# Tuning a nanobody against a bacterial SCP2 domain

The target was a bacterial SCP2 domain-containing protein.

Target sequence: MAIQFATEGWIKALQDELNSSEGYREAAKTWEGDFYFVVSKGGSIAEDVYMYMDLWHGECRDAFEVKDASEKEPAFIMTAPVDVWRKVVTKKLDPIKGMMSRQLKLKGNMMKIMKAPKAAIELVNCTAEIDTAWPE

Starting nanobody, numbered sequentially along the chain: QVQLQESGGGLVQPGGSLRLSCAASGSIDSDNPIGWYRQTPGNQRELVATIIVAGYTLYADSLKGRFTISRENAENTVYLQMNSLKPEDTAIYYCKYFKEISEDGSEEYWGQGTQVTVSS

The predicted pose of the binder on its target:
């Protein structure tokens, strides 16, 4: 059953995929840093959508949609419109390349992300396992 | 304490080739990203190609396989082989090195740039 992208259900599904993935666990085993993944307003997206993920030592310890960006102060905020996120999830855009070419906008220490390419790839692999319904 | 020196730029006709070199000196870590960016007047510097870590290299989509980045680890030198050059490749090409300075921060080092002009 397809899950609507950028919903509470979607980010919880991603949390489950990450926590059951041996590939992600191994690739991200030393990672320390939480994220907002933000879908920027535009098209059918009426308001910015903030998805919080607490990524720590190969696990996702918490994941939820927030309504107020000030609720958390994550180490990283990654922002893009839905069409860019779709390219990432469908593996048409490497997330590190997207960040370096400014298609994904990052607030946070870019060096830490660039030095963890396997973790980024395995995270994307987990997103690709979700049967995603995309906004039109 | 990190110094980057680009060379190999110049004037070339469309369809031609150039090889840029970036010699890095000072205290550098071979596991830190190093690569090439370019800039035209009035625009931000844009990614061309970068080596992130050994075996992981990224290229801008606009290059369409015309450029190749490589690294000579023993010499701390990074090369950009540029083939099938087009007038839109005309830019100042900069070498960039990222140095980690803290858990939450990094420092960027840039060379002075080398001009590439593609014109008949």
């Amino acid at each position: 059953m397809a899950i609507q992208f950028a919903t509470e259900g979607w980010i919880k599904a991603l949390q489950d995929e990450l926590n059951s993935s041996e590939g992600y666990r191994e690739a991200a085993k030393t990672w320390e840093g939480d994220f907002y993944f933000v879908v920027s307003k535009g098209g059918s997206i009426a308001e910015d959508v903030y998805m919080y993920m607490d990524l720590w030592h190969g696990e996702c310890r918490d994941a939820f949609e927030v309504k107020d960006a000030s609720e958390k102060e994550p180490a990283f905020i990654m922002t893009a419109p839905v069409d860019v996120w779709r390219k990432v999830v469908t593996k048409k855009l490497d997330p590190i390349k997207g960040m370096m070419s400014r298609q994904l906008k990052l607030k946070g220490n870019m060096m830490k992300i660039m030095k963890a390419p396997k973790a980024a790839i395995e995270l994307v692999n987990c997103t690709a396992e979700i049967d995603t319904a995309w906004p039109e | 304490q990190v110094q980057l020196q680009e060379s190999g730029g110049g004037l070339v006709q469309p369809g031609g080739s150039l090889r840029l070199s970036c010699a890095a000196s000072g205290s550098i870590d071979s596991d830190n990203p190093i690569g090439w960016y370019r800039q035209t007047p009035g625009n931000q510097r844009e990614l061309v190609a970068t080596i992130i870590v050994a075996g992981y290299t990224l290229y801008a989509d606009s290059l369409k396989g015309r450029f190749t980045i490589s690294r000579e680890n023993a010499e701390n030198t990074v090369y950009l082989q540029m083939n099938s050059l087009k007038p839109e490749d005309t830019a100042i090409y900069y070498c960039k090195y990222f140095k980690e300075i803290s858990e939450d921060g990094s420092e960027e080092y840039w060379g002075q740039g080398t001009q590439v002009t593609v014109s008949s």

All structures and effects described here came from comparing computer predictions, and none was measured.

## Positions in CDR2 and CDR3

The first step was A54E, in the nanobody's CDR2, where Ala54 had no steady contact with the target. The predicted affinity conferred by A54E exceeded that of the starting design, and the variant became the template for further mutations. Glu54 made no steady contact either, so nothing local explained the gain. Elsewhere, the binder's Glu108 formed a salt bridge with target Arg102, while its Glu100 lost one with target Lys115.

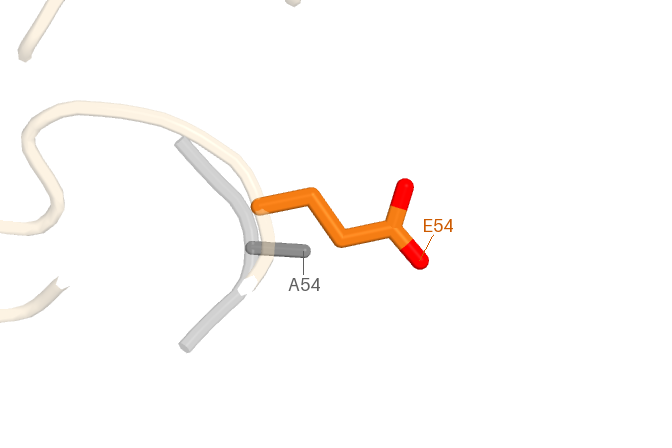
A54E, with the old side chain in gray and the new one in orange; target residues, blue in the close-ups, are too distant to appear here. These views use one predicted model apiece and draw its polar contacts as dashes; the text follows the consensus of the predictions, so the two can differ.

Next came E100Y in CDR3, where Glu100 only grazed the target's Asn109 and Met111. When E100Y was modeled, the complex was destabilized, and the template kept its glutamate. The tyrosine lay more fully against both residues, but the binder's Asn32 lost its hydrogen bond to target Lys115. The ring may have gained its contact at the expense of the neighboring loop's fit.

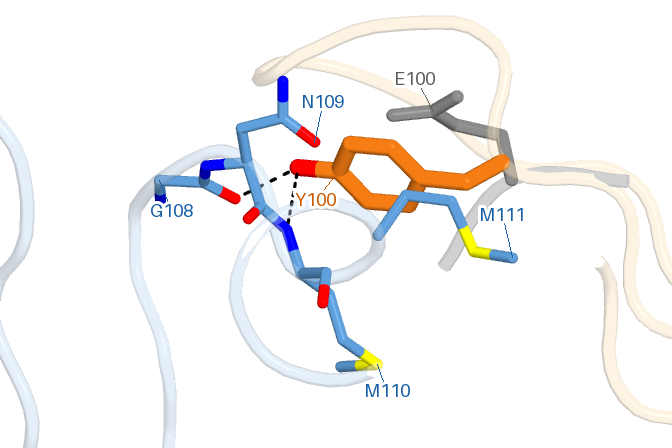
E100Y beside the target's Gly108, Asn109, Met110 and Met111.

Further along CDR3, E103W replaced a glutamate that rested against target Lys107. This variant was predicted to lose affinity and was set aside. Trp103 made a backbone hydrogen bond to target Lys112, and the binder shifted, bringing its Gln44 and Arg45 to target Arg102 in place of Glu108. The binder's Ile52 and Val53 also lost touch with target Ile96 and Pro117, respectively. The new polar contacts probably did not make up for the lost hydrophobic ones.

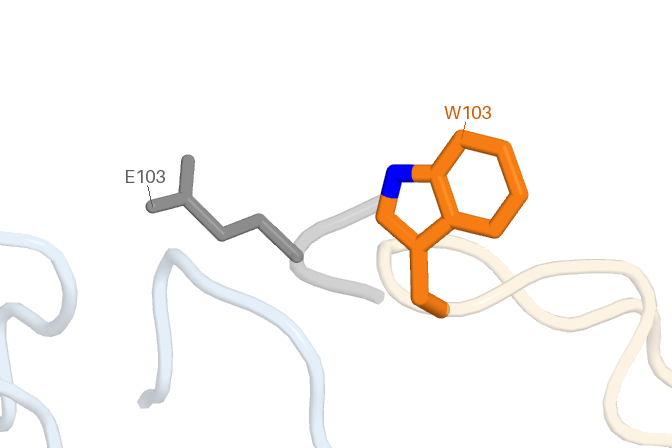
E103W, with the old binder laid onto the new pose and no target residue near enough to draw.

Back in CDR2, I52L changed a residue that sat against the target's hydrophobic Ile96, Met100 and Met114. Predicted affinity increased relative to the template, so Leu52 was carried forward. It kept Ile96 and exchanged the methionines for Pro117. The binder's Glu54 now reached target Lys118 and its Leu58 reached Asp94, although its Tyr56 left Ile96 and the Glu108 salt bridge disappeared. Leucine branches farther from the backbone than isoleucine, which may have let the loop settle more comfortably.

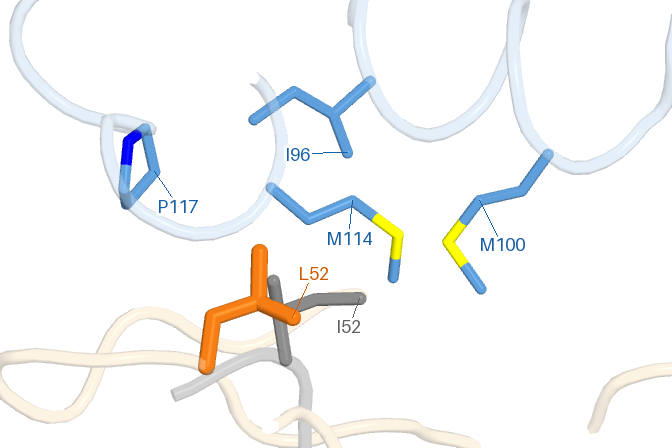
I52L among the target's Ile96, Met100, Met114 and Pro117.

## Around the target's Met111 and Lys115

In CDR1, N32D altered an asparagine that touched target Met111 and hydrogen-bonded to Lys115. The computed affinity with N32D roughly equaled the template's, and Asn32 stayed. The aspartate formed a salt bridge with Lys115, but it left Met111, and the binder's Asp29 lost its own bridge to that lysine. One charge pair seemed simply to have replaced another.

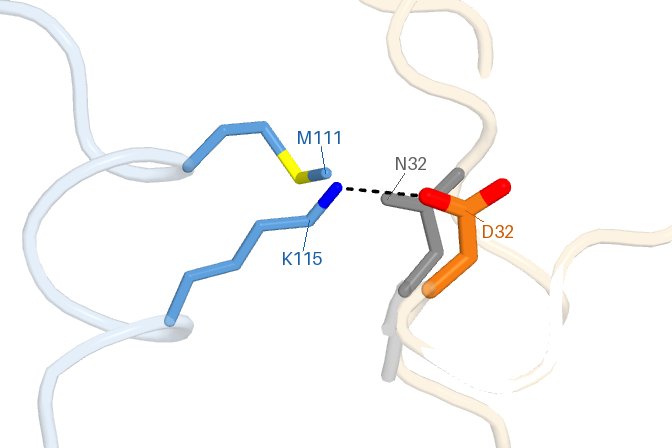
N32D next to the target's Met111 and Lys115.

The S106N step concerned a CDR3 serine that lightly brushed target Met111. When it was modeled, the stability of the complex was essentially unaffected, and the mutation was not kept. Asn106 made fuller contact with Met111, but a polar amide probably had little to gain from a greasy methionine.

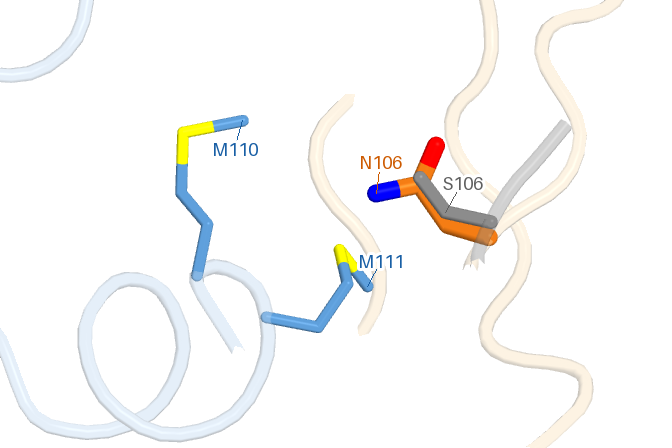
S106N near the target's Met110 and Met111.

## The lysine-facing positions of CDR2 and CDR1

Y59E replaced a CDR2 tyrosine that made a backbone hydrogen bond to target Lys97. The variant was expected to lose affinity, so Tyr59 remained. Glu59 preserved that bond, while the binder's Asp29 lost its salt bridge with target Lys115. Since the direct contact survived, the tyrosine ring may have mattered for supporting the nanobody's own shape.

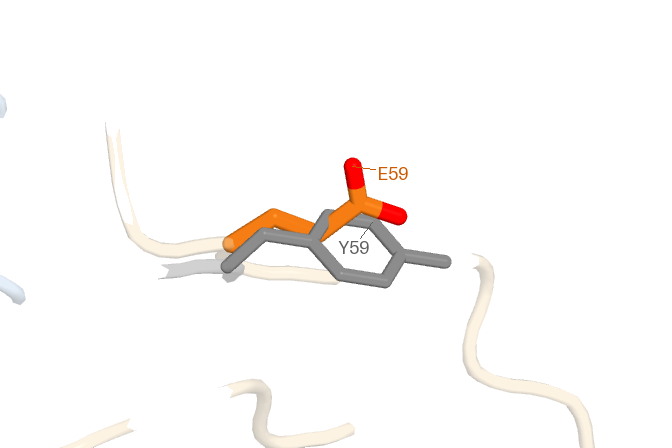
Y59E, with no target residue close enough to show.

E54G removed the binder side chain that now leaned on target Lys118. Modeled affinity decreased from that of the template, which kept Glu54. Glycine had no steady contact, the Asp29 salt bridge was lost, and the binder's Gln44 and Arg45 formed hydrogen bonds to target Arg102. Losing a negative charge beside a lysine, and perhaps loosening the loop, could account for the drop.

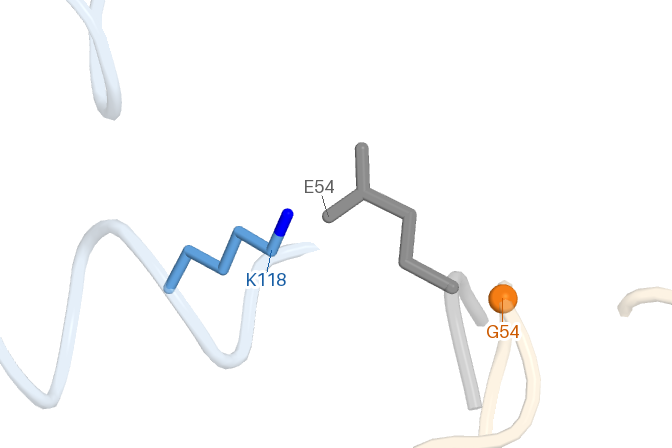
E54G alongside the target's Lys118.

D31E lengthened an acidic CDR1 residue that was only just in reach of target Lys115. The affinity predicted for D31E about matched the template's, and Asp31 was retained. Glu31 touched the lysine just as lightly. With the same charge and the same marginal contact, it apparently offered the target nothing new.

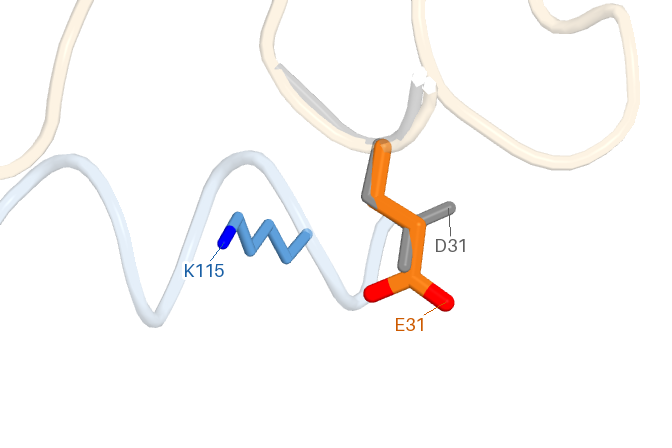
D31E near the target's Lys115.

Y59A returned to the binder tyrosine with the backbone hydrogen bond to target Lys97. In the model, this complex was destabilized, and the mutation was dropped. The bond again survived, but the binder's Asp29 lost its bridge to target Lys115 and its Glu54 left Lys118, while its Gln44 gained a hydrogen bond to Arg102. Charged and small replacements had both fared worse, consistent with the ring helping to position the binder indirectly.

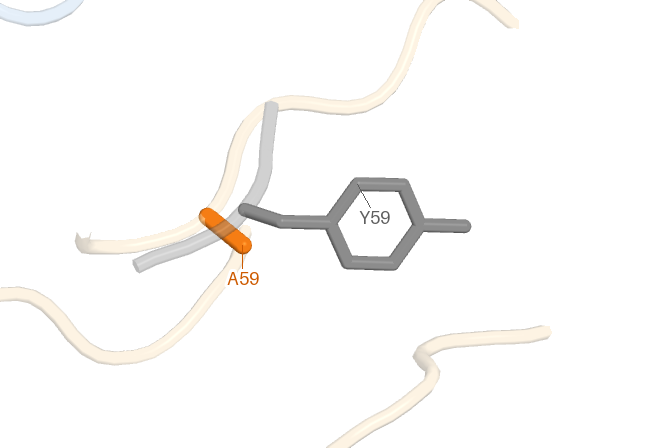
Y59A, with no target residue within drawing distance.

D29N neutralized the CDR1 aspartate that formed a salt bridge with target Lys115. The variant was predicted to keep about the template's affinity and was not adopted. Asn29 made only a glancing contact with the lysine. The bridge therefore seemed to be worth little, as is common for exposed charge pairs, and its loss in earlier steps was unlikely to explain those declines alone.

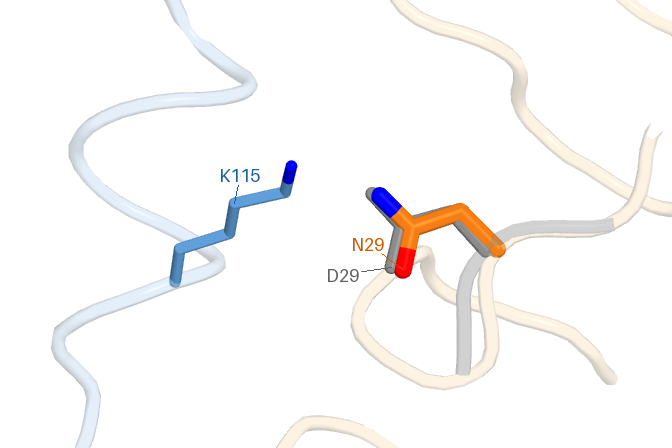
D29N beside the target's Lys115.

## CDR2 and the surface around Pro117

L52F put an aromatic ring where the binder's leucine touched target Ile96 and Pro117. Computed affinity rose over the template's, and Phe52 was carried forward. The ring gave up Pro117 but held Ile96 and recovered Met100 and Met114, while the binder's Phe98 also met Met100. Flexible, sulfur-bearing methionines fit well around aromatic rings, so phenylalanine probably filled this patch better than leucine or isoleucine.

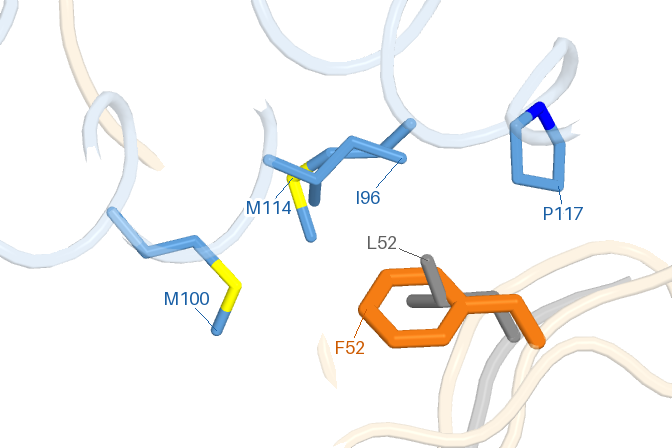
L52F with the target's Ile96, Met100, Met114 and Pro117.

Y56L changed a CDR2 tyrosine that hydrogen-bonded to target Asp94 and lay across Ile96, Pro117 and Ile121. The modeled affinity conferred by Y56L trailed the template's by a wide margin, so Tyr56 stayed. Leucine kept Pro117 and Ile121 but lost both Asp94 and Ile96. This site appeared to need tyrosine's combination of a broad nonpolar ring and a hydroxyl that could reach the aspartate.

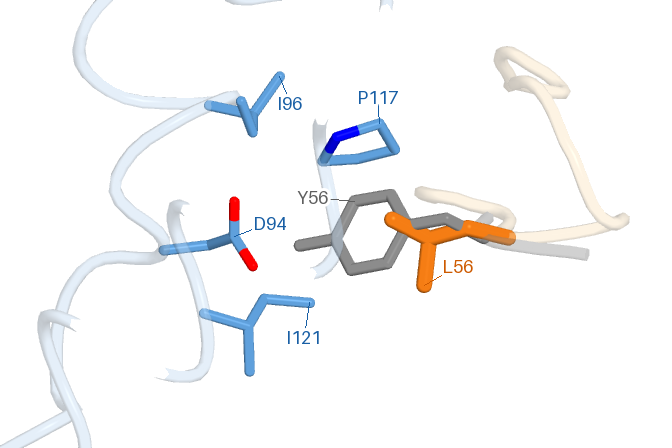
Y56L with the target's Asp94, Ile96, Pro117 and Ile121.

V53W enlarged a CDR2 residue that nestled against target Lys115 and Pro117. When V53W was modeled, the complex was strongly destabilized, and the template was left unchanged. Despite its size, tryptophan touched only Lys115. There was probably too little room for the indole ring so close to the target's surface.

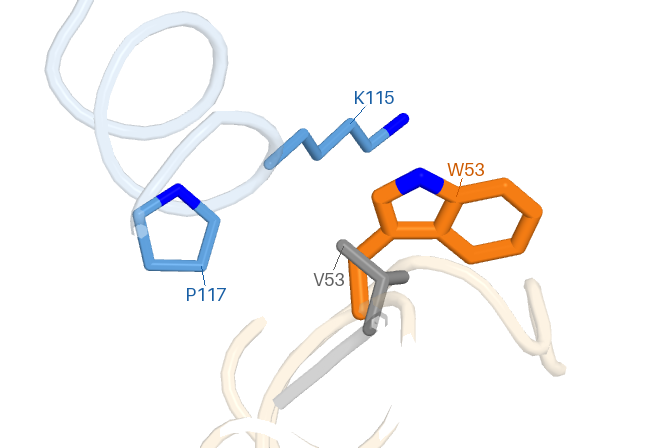
V53W next to the target's Lys115 and Pro117.

V53A instead trimmed the same valine, with its contacts to target Lys115 and Pro117. This variant was predicted to gain affinity and became the template. Ala53 also touched only Lys115, so losing Pro117 could hardly explain tryptophan's result by itself. The binder's Ile101 now settled onto target Met100, Met110 and Met111, while its Pro33 and Phe98 left Met114 and its Glu100 left Met111. A smaller side chain may have allowed a seating that brought CDR3 onto the methionines.

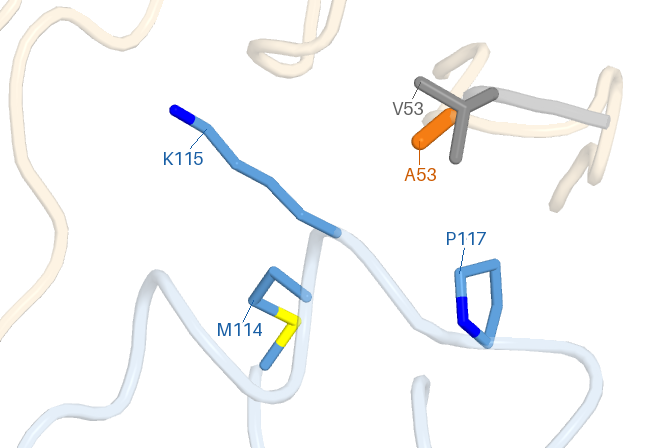
V53A near the target's Met114, Lys115 and Pro117.

## The contacts at Lys118 and Lys115

E54M replaced a binder glutamate that by now touched target Pro117 and Lys118 and hydrogen-bonded to the Lys118 backbone. Predicted affinity fell far below the template's, and Glu54 was kept. Methionine retained only side-on contact with Lys118. The binder's Ile101 came off the target's methionines, while its Pro33 and Phe98 returned to Met114 and Phe98 also met Met111. Together with the glycine result, this suggested that the carboxylate mattered, because a side chain of similar length could not replace it.

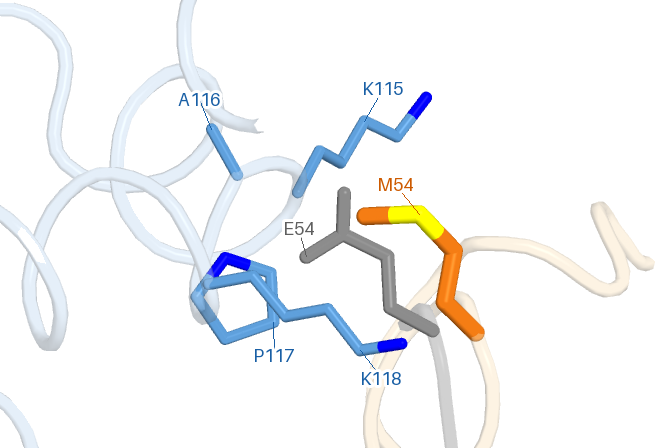
E54M by the target's Lys115, Ala116, Pro117 and Lys118.

N32D was then tried on the newer template, where the binder's Asn32 still touched target Met111 and hydrogen-bonded to Lys115. This time the computed affinity trailed the template's, so Asn32 remained. Asp32 again formed a salt bridge with Lys115 and left Met111. As with E54M, Ile101 lost its methionine contacts while Pro33 and Phe98 regained theirs. A previously neutral mutation may have become costly because there was now a better CDR3 arrangement to disturb.

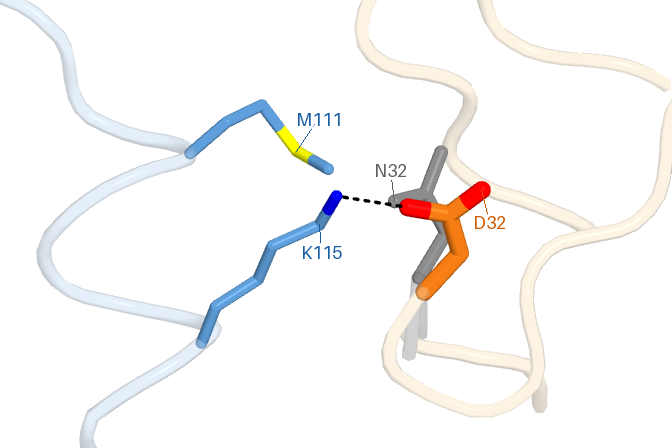
N32D on the newer template, beside the target's Met111 and Lys115.

## What this target wants

The best design carried I52F, V53A and A54E, all in CDR2. It was predicted to bind far better than the starting nanobody, with a confidently modeled interface.

Final sequence: QVQLQESGGGLVQPGGSLRLSCAASGSIDSDNPIGWYRQTPGNQRELVATIFAEGYTLYADSLKGRFTISRENAENTVYLQMNSLKPEDTAIYYCKYFKEISEDGSEEYWGQGTQVTVSS

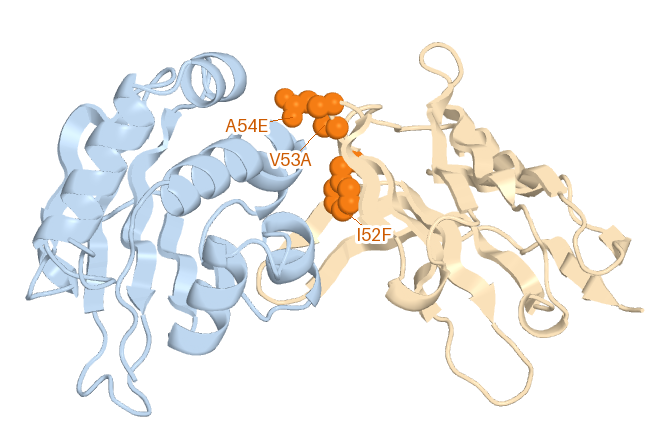
The final complex, with the target in pale blue, the binder in pale orange and the side chains that differ from the start as orange spheres.

The predictions favored hydrophobic cover for the target's helical surface. In the final model, the binder's Phe52 lay on target Ile96 and Met114, while Phe98, Ile101 and Pro33 between them covered Met100, Met110 and Met111. The binder's Tyr56 spanned target Ile96, Pro117 and Ile121 and hydrogen-bonded to Asp94, with Leu58 alongside.

CDR2 did best with an aromatic ring at 52, a small side chain at 53, glutamate at 54 to meet target Lys118, and tyrosine at 56 and 59. In CDR1, the models favored keeping the neutral Asn32 by target Met111 and Lys115, while the conservative changes at 29 and 31 made little difference.

The largest predicted losses came from crowding position 53, removing the ring and hydroxyl at 56, and making 54 hydrophobic. Large aromatics in place of the binder's Glu100 or Glu103 were also disfavored. A new contact or salt bridge did not ensure a predicted gain, especially when it disturbed the fit elsewhere.